# Side-chain edits in a nanobody directed at caspase 8

The nanobody covers a largely helical surface of caspase 8, where a hydrophobic patch of phenylalanine, leucine and alanine lies among charged and polar side chains. All structures and effects described here are computed predictions rather than measurements, and real binding may differ.

Target sequence: MDFSRNLYDIGEQLDSEDLASLKFLSLDYIPQRKQEPIKDALMLFQRLQEKRMLEESNLSFLKELLFRINRLDLLITYLNTRKEEMERELQTPGRAQISAYSFSPP

Starting nanobody: ELQLVESGGGLVQAGGSLTVSCAASGFTLSDDVNGWSRQAPGKERELVAYITPSGRTNWEDTVKGRFTISRDNAKNTLYLQMNSLKPEDTAMYYCARVDVRNGGNVYWGQGTQVTVSG

In silico complex, binder last:
């Protein structure tokens, strides 16, 4: 798997509505003032990599993002991940990283 | 002038229902991603629900089935209908606009307090 190529290809397939949804879902990790210069998905992925939330060995946050914005096509095409696999993953306690499971202080 | 104004918060008993509203001016809600987040005392702000221009939604799992997000395009107003309220739903509720055309920048309202008593 070519990690950098897959990120580029995924980023090229995300439209402006997708980017808006991704930035909103990422607010717990990238504060609003730091999101202002992020104008496309590749910039968002760069910021996530700088925070070590996106690495070749750790795709779980990216997969959760794509799942929650309903880009299941990108999950299977570029990350070889099916809807049912994500459903099982997110049912496991402590695996969800986007606010859907968090009422605890960070 | 872009404005988001929440209203409809208040005190409600556990098991009760409440609807909060967000009136938008200076932009068209249905062109953007719109959402609700909440912040309880001593906690960080958390996403509750959102809706996209195409009608896709996402929900916090603990509110799924109890809360309904909707828009009234004629009134340019976003709603959050909250049913079966629990004390842990107590928080300041903020509406958000995520501006699709300018790279997804987020704008917040002032918030409306929802307090659920046991």
């Amino acid at each position: 798997m070519d990690f950098s190529r897959n990120l580029y290809d995924i980023g090229e397939q995300l439209d402006s509505e997708d980017l808006a949804s991704l930035k909103f879902l990422s607010l717990d990790y990238i504060p609003q003032r730091k999101q202002e210069p992020i104008k496309d998905a590749l910039m968002l992925f760069q910021r996530l990599q700088e925070k070590r939330m996106l690495e070749e060995s750790n795709l779980s946050f990216l997969k959760e993002l794509l799942f929650r914005i309903n880009r299941l096509d990108l999950l299977i095409t570029y990350l070889n991940t099916r809807k049912e696999e994500m459903e099982r993953e997110l049912q496991t306690p402590g695996r969800a990283q986007i606010s859907a499971y968090s009422f605890s202080p960070p | 002038e872009l404005q988001l104004v929440e209203s409809g918060g208040g005190l409600v008993q556990a098991g009760g229902s409440l609807t909060v509203s967000c009136a938008a001016s200076g932009f068209t809600l249905s062109d953007d991603v719109n959402g609700w987040s909440r912040q309880a005392p001593g906690k960080e702000r958390e996403l509750v629900a959102y809706i996209t221009p195409s009608g896709r939604t996402n929900w916090e799992d603990t509110v799924k089935g109890r809360f309904t997000i909707s828009r009234d395009n004629a009134k340019n107003t976003l709603y959050l209908q909250m049913n079966s309220l629990k004390p842990e739903d107590t928080a300041m509720y903020y509406c958000a606009r995520v501006d699709v055309r300018n790279g997804g920048n987020v704008y917040w309202g002032q918030g409306t307090q929802v307090t659920v008593s046991g």

Numbering is sequential along each chain and follows no antibody scheme. Initially, binder Leu47, Ala96, Val98, Val106 and Trp108 surround target Phe24, while CDR2 residues Thr52 and Ser54 hydrogen-bond to target Glu17. Every edit is in the binder, and each variant is compared with the reference, the best design up to that point.

## Asn105→Tyr

Asn105→Tyr in CDR3 is predicted to be harmful. The asparagine only grazes target Lys23 and Glu36, yet the tyrosine variant cannot be placed reliably on the target. The ring may be too bulky for this polar edge.

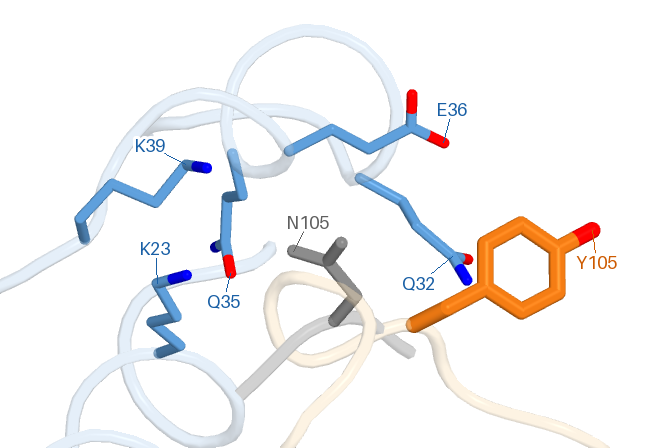
Asn105→Tyr near target Lys23, Gln32 and Glu36, with the old side chain gray, the new one orange and target residues blue. Only one of the repeated predictions is pictured each time, with dashes for its possible hydrogen bonds; the text counts only contacts that most of the models share.

## Gly35→Ala, Pro53→Ser and Ser54→Leu

Combining Gly35→Ala in CDR1 with Pro53→Ser and Ser54→Leu in CDR2 gives a poorer predicted binder, with no dependable pose. In the reference, Gly35 has no steady contact, while Pro53 rests against target Glu17 and Ser54 hydrogen-bonds to it. Leucine lacks serine's hydroxyl, but no single edit can be blamed.

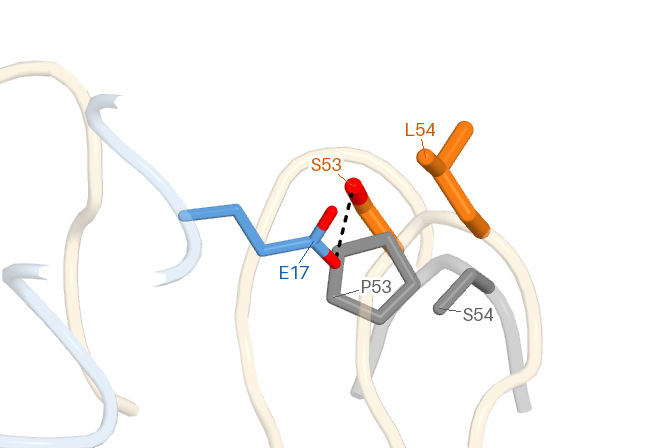
Pro53→Ser and Ser54→Leu beside target Glu17.

## Val106→Ala

Val106→Ala in CDR3 is expected to reduce affinity. Valine lies against target Phe24, and its backbone hydrogen-bonds to target Gln32. With alanine the placement becomes uncertain, perhaps because a methyl group covers too little of the aromatic ring.

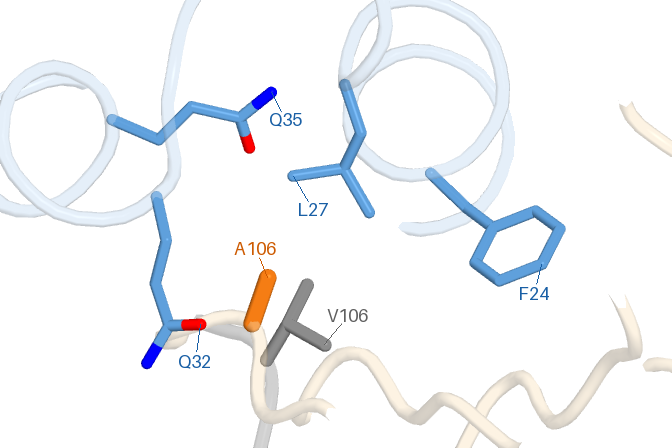
Val106→Ala with target Phe24, Leu27, Gln32 and Gln35.

## Val33→Ile

Val33→Ile in CDR1 is predicted to be harmless, but offers no advantage and is not kept. Isoleucine turns glancing contacts with target Ala20 and Ser21 into packing. However, binder Val98, Val100 and Trp108 lose their contacts with target Ala20, Glu17 and Phe24, respectively, which may cancel the gain.

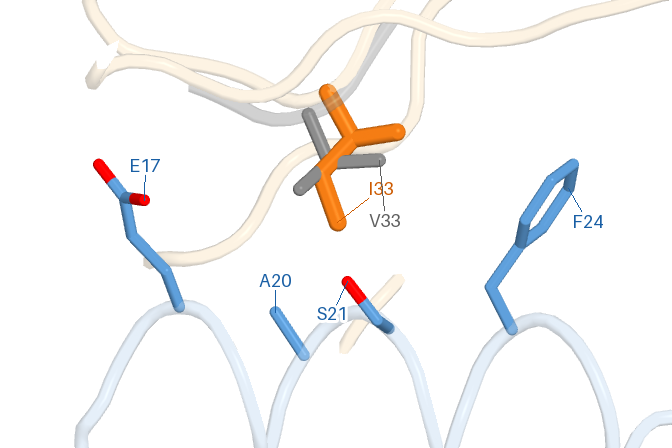
Val33→Ile with target Glu17, Ala20, Ser21 and Phe24.

## Gly103→Asp

The predicted effect of Gly103→Asp in CDR3 is negative. The glycine backbone hydrogen-bonds to target Lys23, whereas the variant has no well-defined binding mode. Nearby target lysines are apparently not enough to make a short acidic side chain favorable.

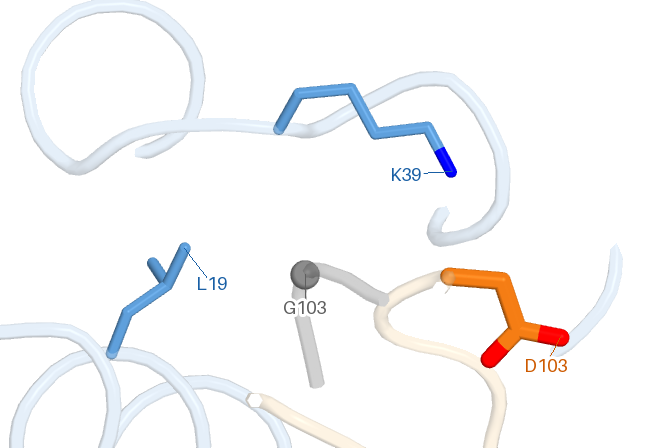
Gly103→Asp overlaid on the reference pose, with target Leu19 and Lys39.

## Gly104→Glu

With Gly104→Glu in CDR3, the nanobody is predicted to bind worse. Glycine only brushes target Ala20 and Lys23, and glutamate leaves the complex uncertain. The loop may need glycine's small size or backbone freedom here.

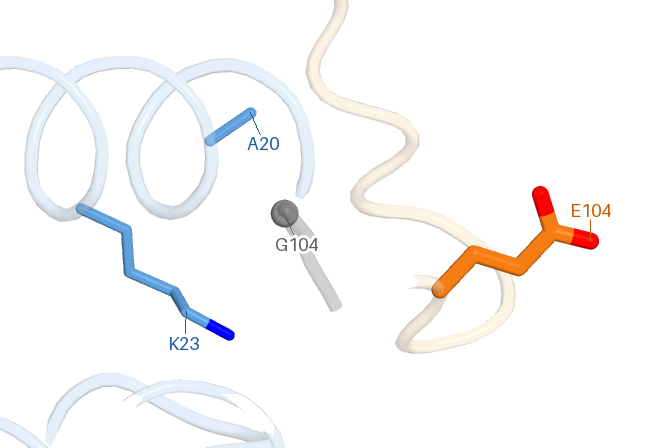
Gly104→Glu overlaid on the reference pose, with target Ala20 and Lys23.

## Gly103→Phe

Gly103→Phe is expected to enhance affinity, and this variant becomes the reference. The backbone bond to target Lys23 persists, and phenylalanine adds packing against target Lys39, plausibly along the lysine's hydrocarbon stem. The pose shifts, and binder Tyr50 loses its hydrogen bond to the backbone of target Arg68, a cost that seems to be outweighed.

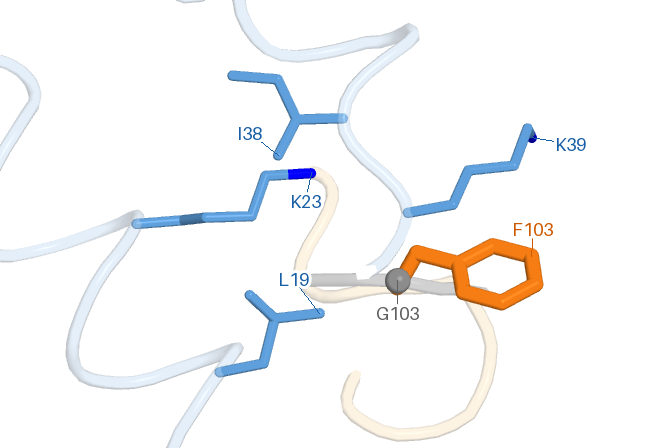
Gly103→Phe among target Leu19, Lys23, Ile38 and Lys39.

## Phe103→Lys

Phe103→Lys yields a far poorer predicted binder, with no reliable placement. It removes the ring that meets target Lys39 and probably brings an unfavorable positive charge near that residue and target Lys23.

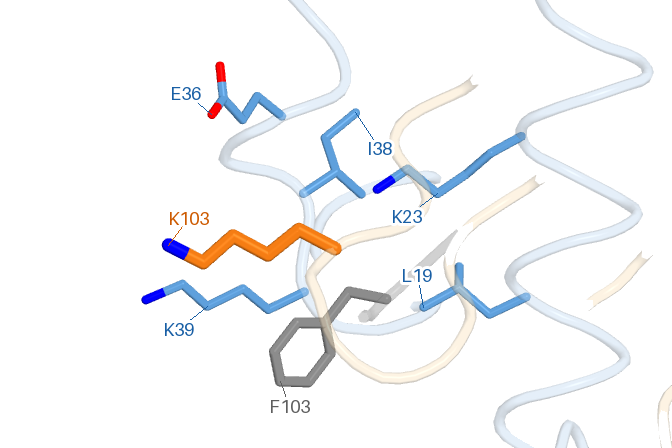
Phe103→Lys near target Lys23, Glu36 and Lys39.

## Phe103→Asn

The predicted effect of Phe103→Asn is strongly negative, and the pose is again uncertain. Because asparagine is neutral, charge repulsion cannot explain every loss at this position. Removing the aromatic surface that lies against target Lys39 is a likelier common cause for the lysine and asparagine results.

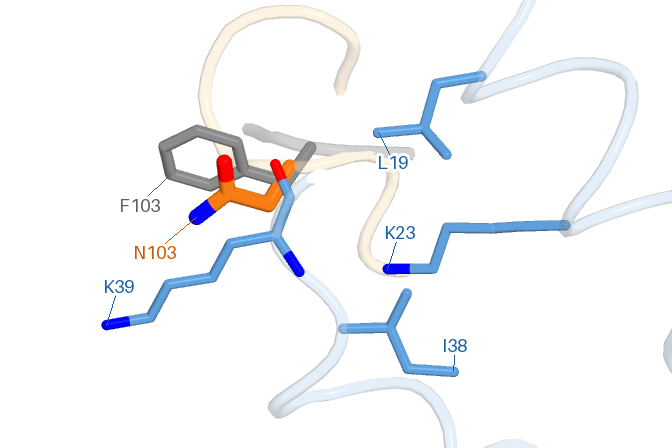
Phe103→Asn among target Leu19, Lys23, Ile38 and Lys39.

## Pro53→Tyr

Pro53→Tyr in CDR2 is expected to reduce affinity. Tyrosine retains the packing against target Glu17 and adds a backbone hydrogen bond to it. However, the pose shifts and binder Arg56 loses a salt bridge to the same glutamate, suggesting that the compact, rigid proline better organizes this loop.

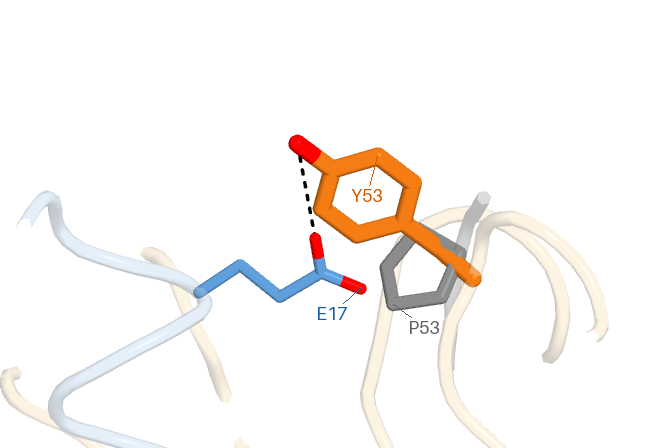
Pro53→Tyr beside target Glu17.

## Ala96→Arg

Ala96→Arg, at the base of CDR3, is predicted to be very harmful. Alanine sits against target Phe24, and the variant finds no convincing pose. A long, charged side chain probably cannot fit within this hydrophobic cluster.

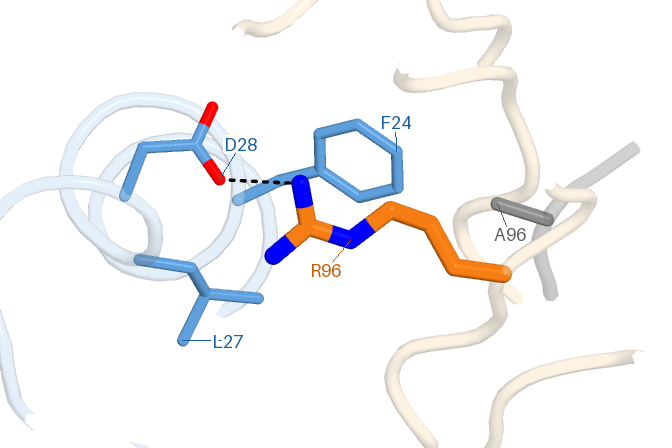
Ala96→Arg with target Phe24, Leu27 and Asp28.

## Trp59→Tyr, Gly104→Asp and Asn105→Gln

A variant carrying Trp59→Tyr in CDR2 with Gly104→Asp and Asn105→Gln in CDR3 is predicted to bind far worse. In the reference, Trp59 touches the target's own Tyr101 and Phe103, sharing a backbone hydrogen bond with the former. Binder Gly104 skims target Ala20 and Lys23, and Asn105 hydrogen-bonds to that lysine. The variant cannot be positioned reliably, and the three effects cannot be separated.

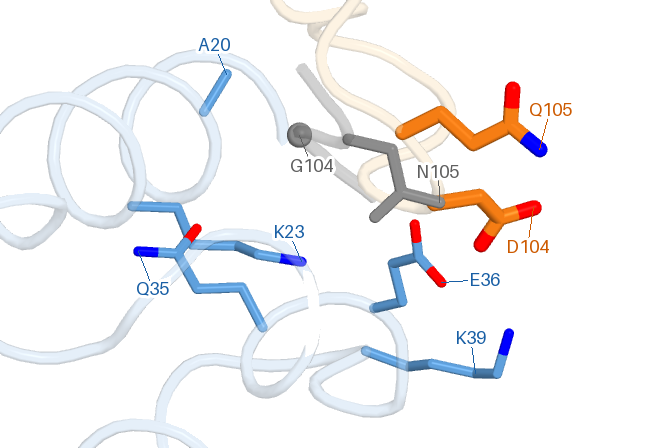
Gly104→Asp and Asn105→Gln overlaid on the reference pose, near target Ala20, Lys23 and Glu36.

## Gly104→Arg

Gly104→Arg is expected to reduce affinity sharply. Glycine's light contact with target Ala20 and Lys23 gives way to an ill-defined complex. Since glutamate is also disfavored, restricted space or loop geometry is a more plausible explanation than the sign of the charge.

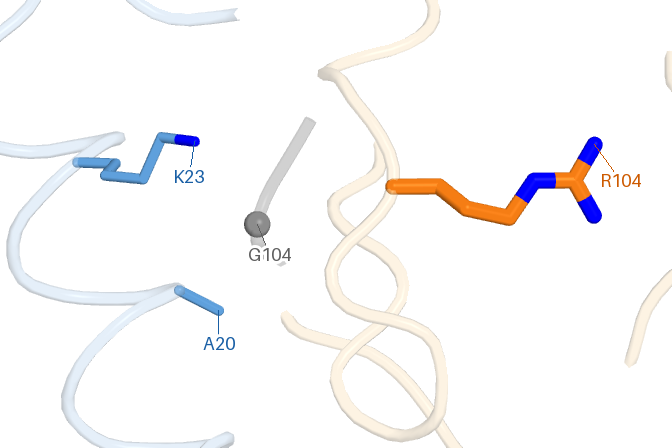
Gly104→Arg overlaid on the reference pose, with target Ala20 and Lys23.

## Val106→Ile

Val106→Ile is predicted to be helpful and joins Phe103 in the reference. Both valine and isoleucine contact target Phe24 and Leu27 and form a backbone hydrogen bond to target Gln32, so no new partner explains the gain. The extra carbon may fill the hydrophobic patch more completely, consistent with the poorer result for alanine.

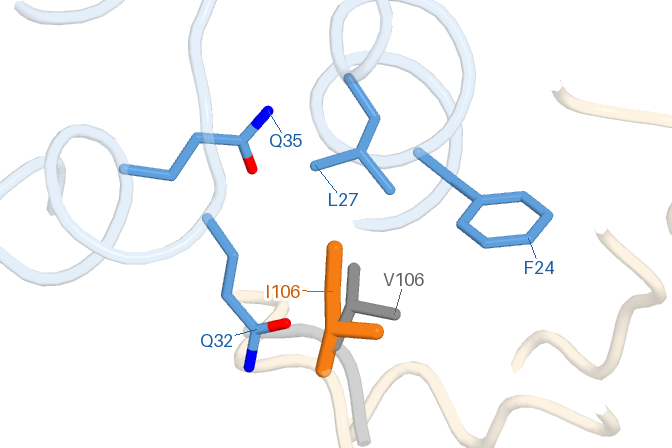
Val106→Ile with target Phe24, Leu27, Gln32 and Gln35.

## Pro53→Arg, Ser54→Lys and Gly104→Leu

Together, Pro53→Arg, Ser54→Lys and Gly104→Leu have a strongly negative predicted effect. Although the basic residues replace two partners of acidic target Glu17, no dependable pose emerges. Losing the proline packing, the serine hydrogen bond or the glycine beside target Ala20 and Lys23 could each contribute.

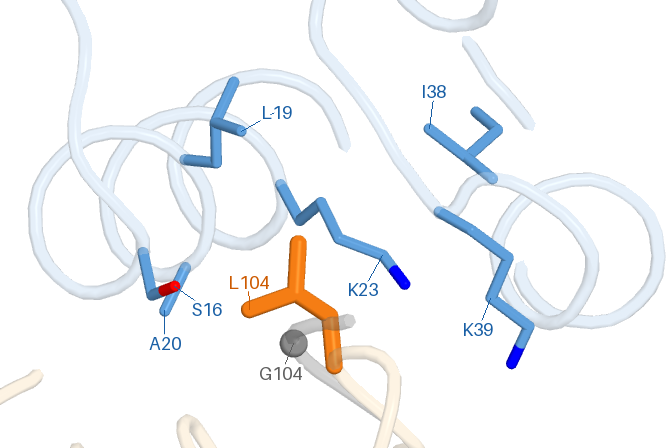
Gly104→Leu near target Leu19, Ala20 and Lys23.

## Val33→Phe, Val100→His and Ile106→Asn

Val33→Phe in CDR1, with Val100→His and Ile106→Asn in CDR3, makes a poorer predicted binder that adopts a different pose. Phe33 keeps the contact with target Ala20 and adds target Ser21, while His100 exchanges target Ser16 and Glu17 for Ala20. Asn106 loses target Phe24, Leu27 and Gln32 and merely grazes target Ser102. That loss of hydrophobic packing may matter, but it is not tested alone.

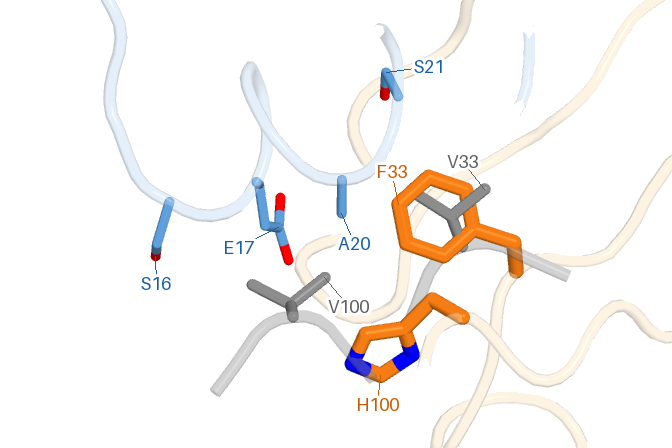
Val33→Phe and Val100→His with target Ser16, Glu17, Ala20 and Ser21.

## Trp59→Tyr, Phe103→Tyr and Asn105→Ala

Combining Trp59→Tyr, Phe103→Tyr and Asn105→Ala gives a better predicted binder, and all three edits are carried forward. Position 59 only brushes target Arg68, both before and after. Tyr103 preserves the backbone bond to target Lys23 and the packing against target Lys39, while Ala105 gives up faint contacts with target Lys23 and Glu36. These contacts do not explain the improvement, and no one edit can be credited.

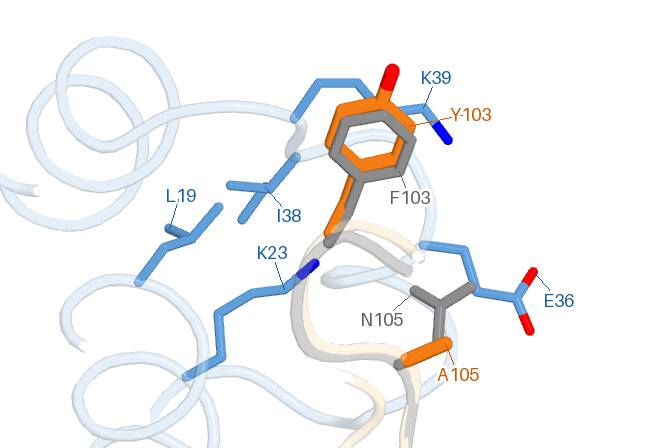
Phe103→Tyr and Asn105→Ala near target Lys23, Glu36 and Lys39.

## Arg101→Asp

The predicted effect of Arg101→Asp in CDR3 is roughly neutral, so the reference keeps arginine. Neither side chain contacts the target steadily, which probably explains why reversing the charge matters so little.

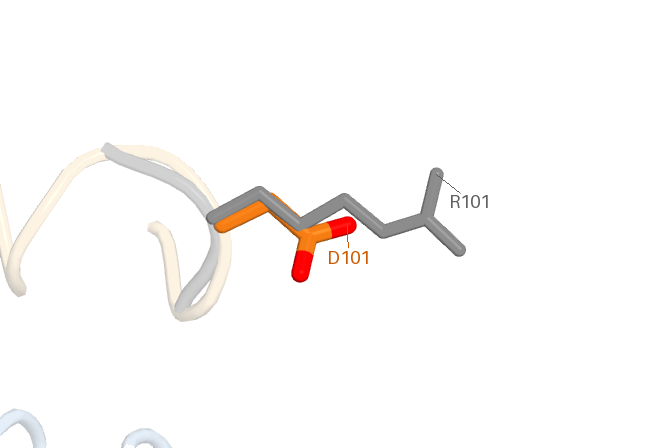
Arg101→Asp, with no target residue close enough to be drawn.

## The design with Trp59→Tyr, Gly103→Tyr, Asn105→Ala and Val106→Ile

The best design overall carries these four edits. It has a confidently modelled interface and is predicted to bind far better than the starting nanobody.

Final sequence: ELQLVESGGGLVQAGGSLTVSCAASGFTLSDDVNGWSRQAPGKERELVAYITPSGRTNYEDTVKGRFTISRDNAKNTLYLQMNSLKPEDTAMYYCARVDVRNYGAIYWGQGTQVTVSG

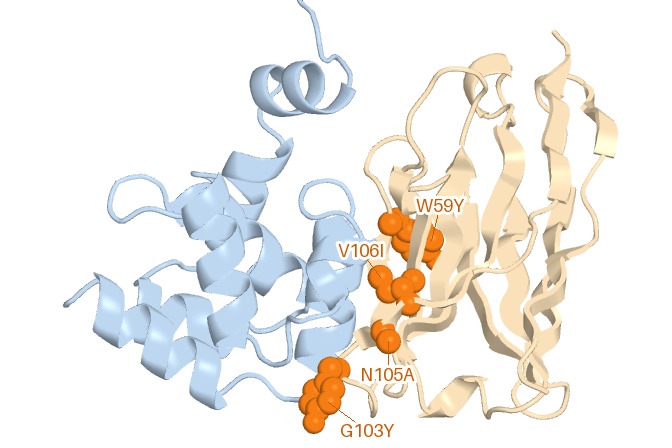
The whole final complex, with the target pale blue, the binder pale orange and the side chains that differ from the start as orange spheres.

The predictions favor a close hydrophobic fit around target Phe24, Leu25 and Leu27, supplied by binder Leu47, Tyr50, Ala96, Val98, Ile106 and Trp108. At position 106, isoleucine is preferred to valine, and valine to alanine. At position 103, an aromatic ring against target Lys39 is favored, alongside the backbone bond to target Lys23.

On the polar side, the favored arrangement keeps the small hydroxyl side chains of binder Thr52 and Ser54, with Pro53 between them, against target Glu17. Binder Asn58 and Asp61 engage target Arg68 through a hydrogen bond and a salt bridge, although neither is varied here.

The predictions argue against arginine at binder position 96, tyrosine at 53 or 105, and charged or small polar residues at 103. Position 104 appears best left as glycine, since every variant that replaces it is a poorer predicted binder.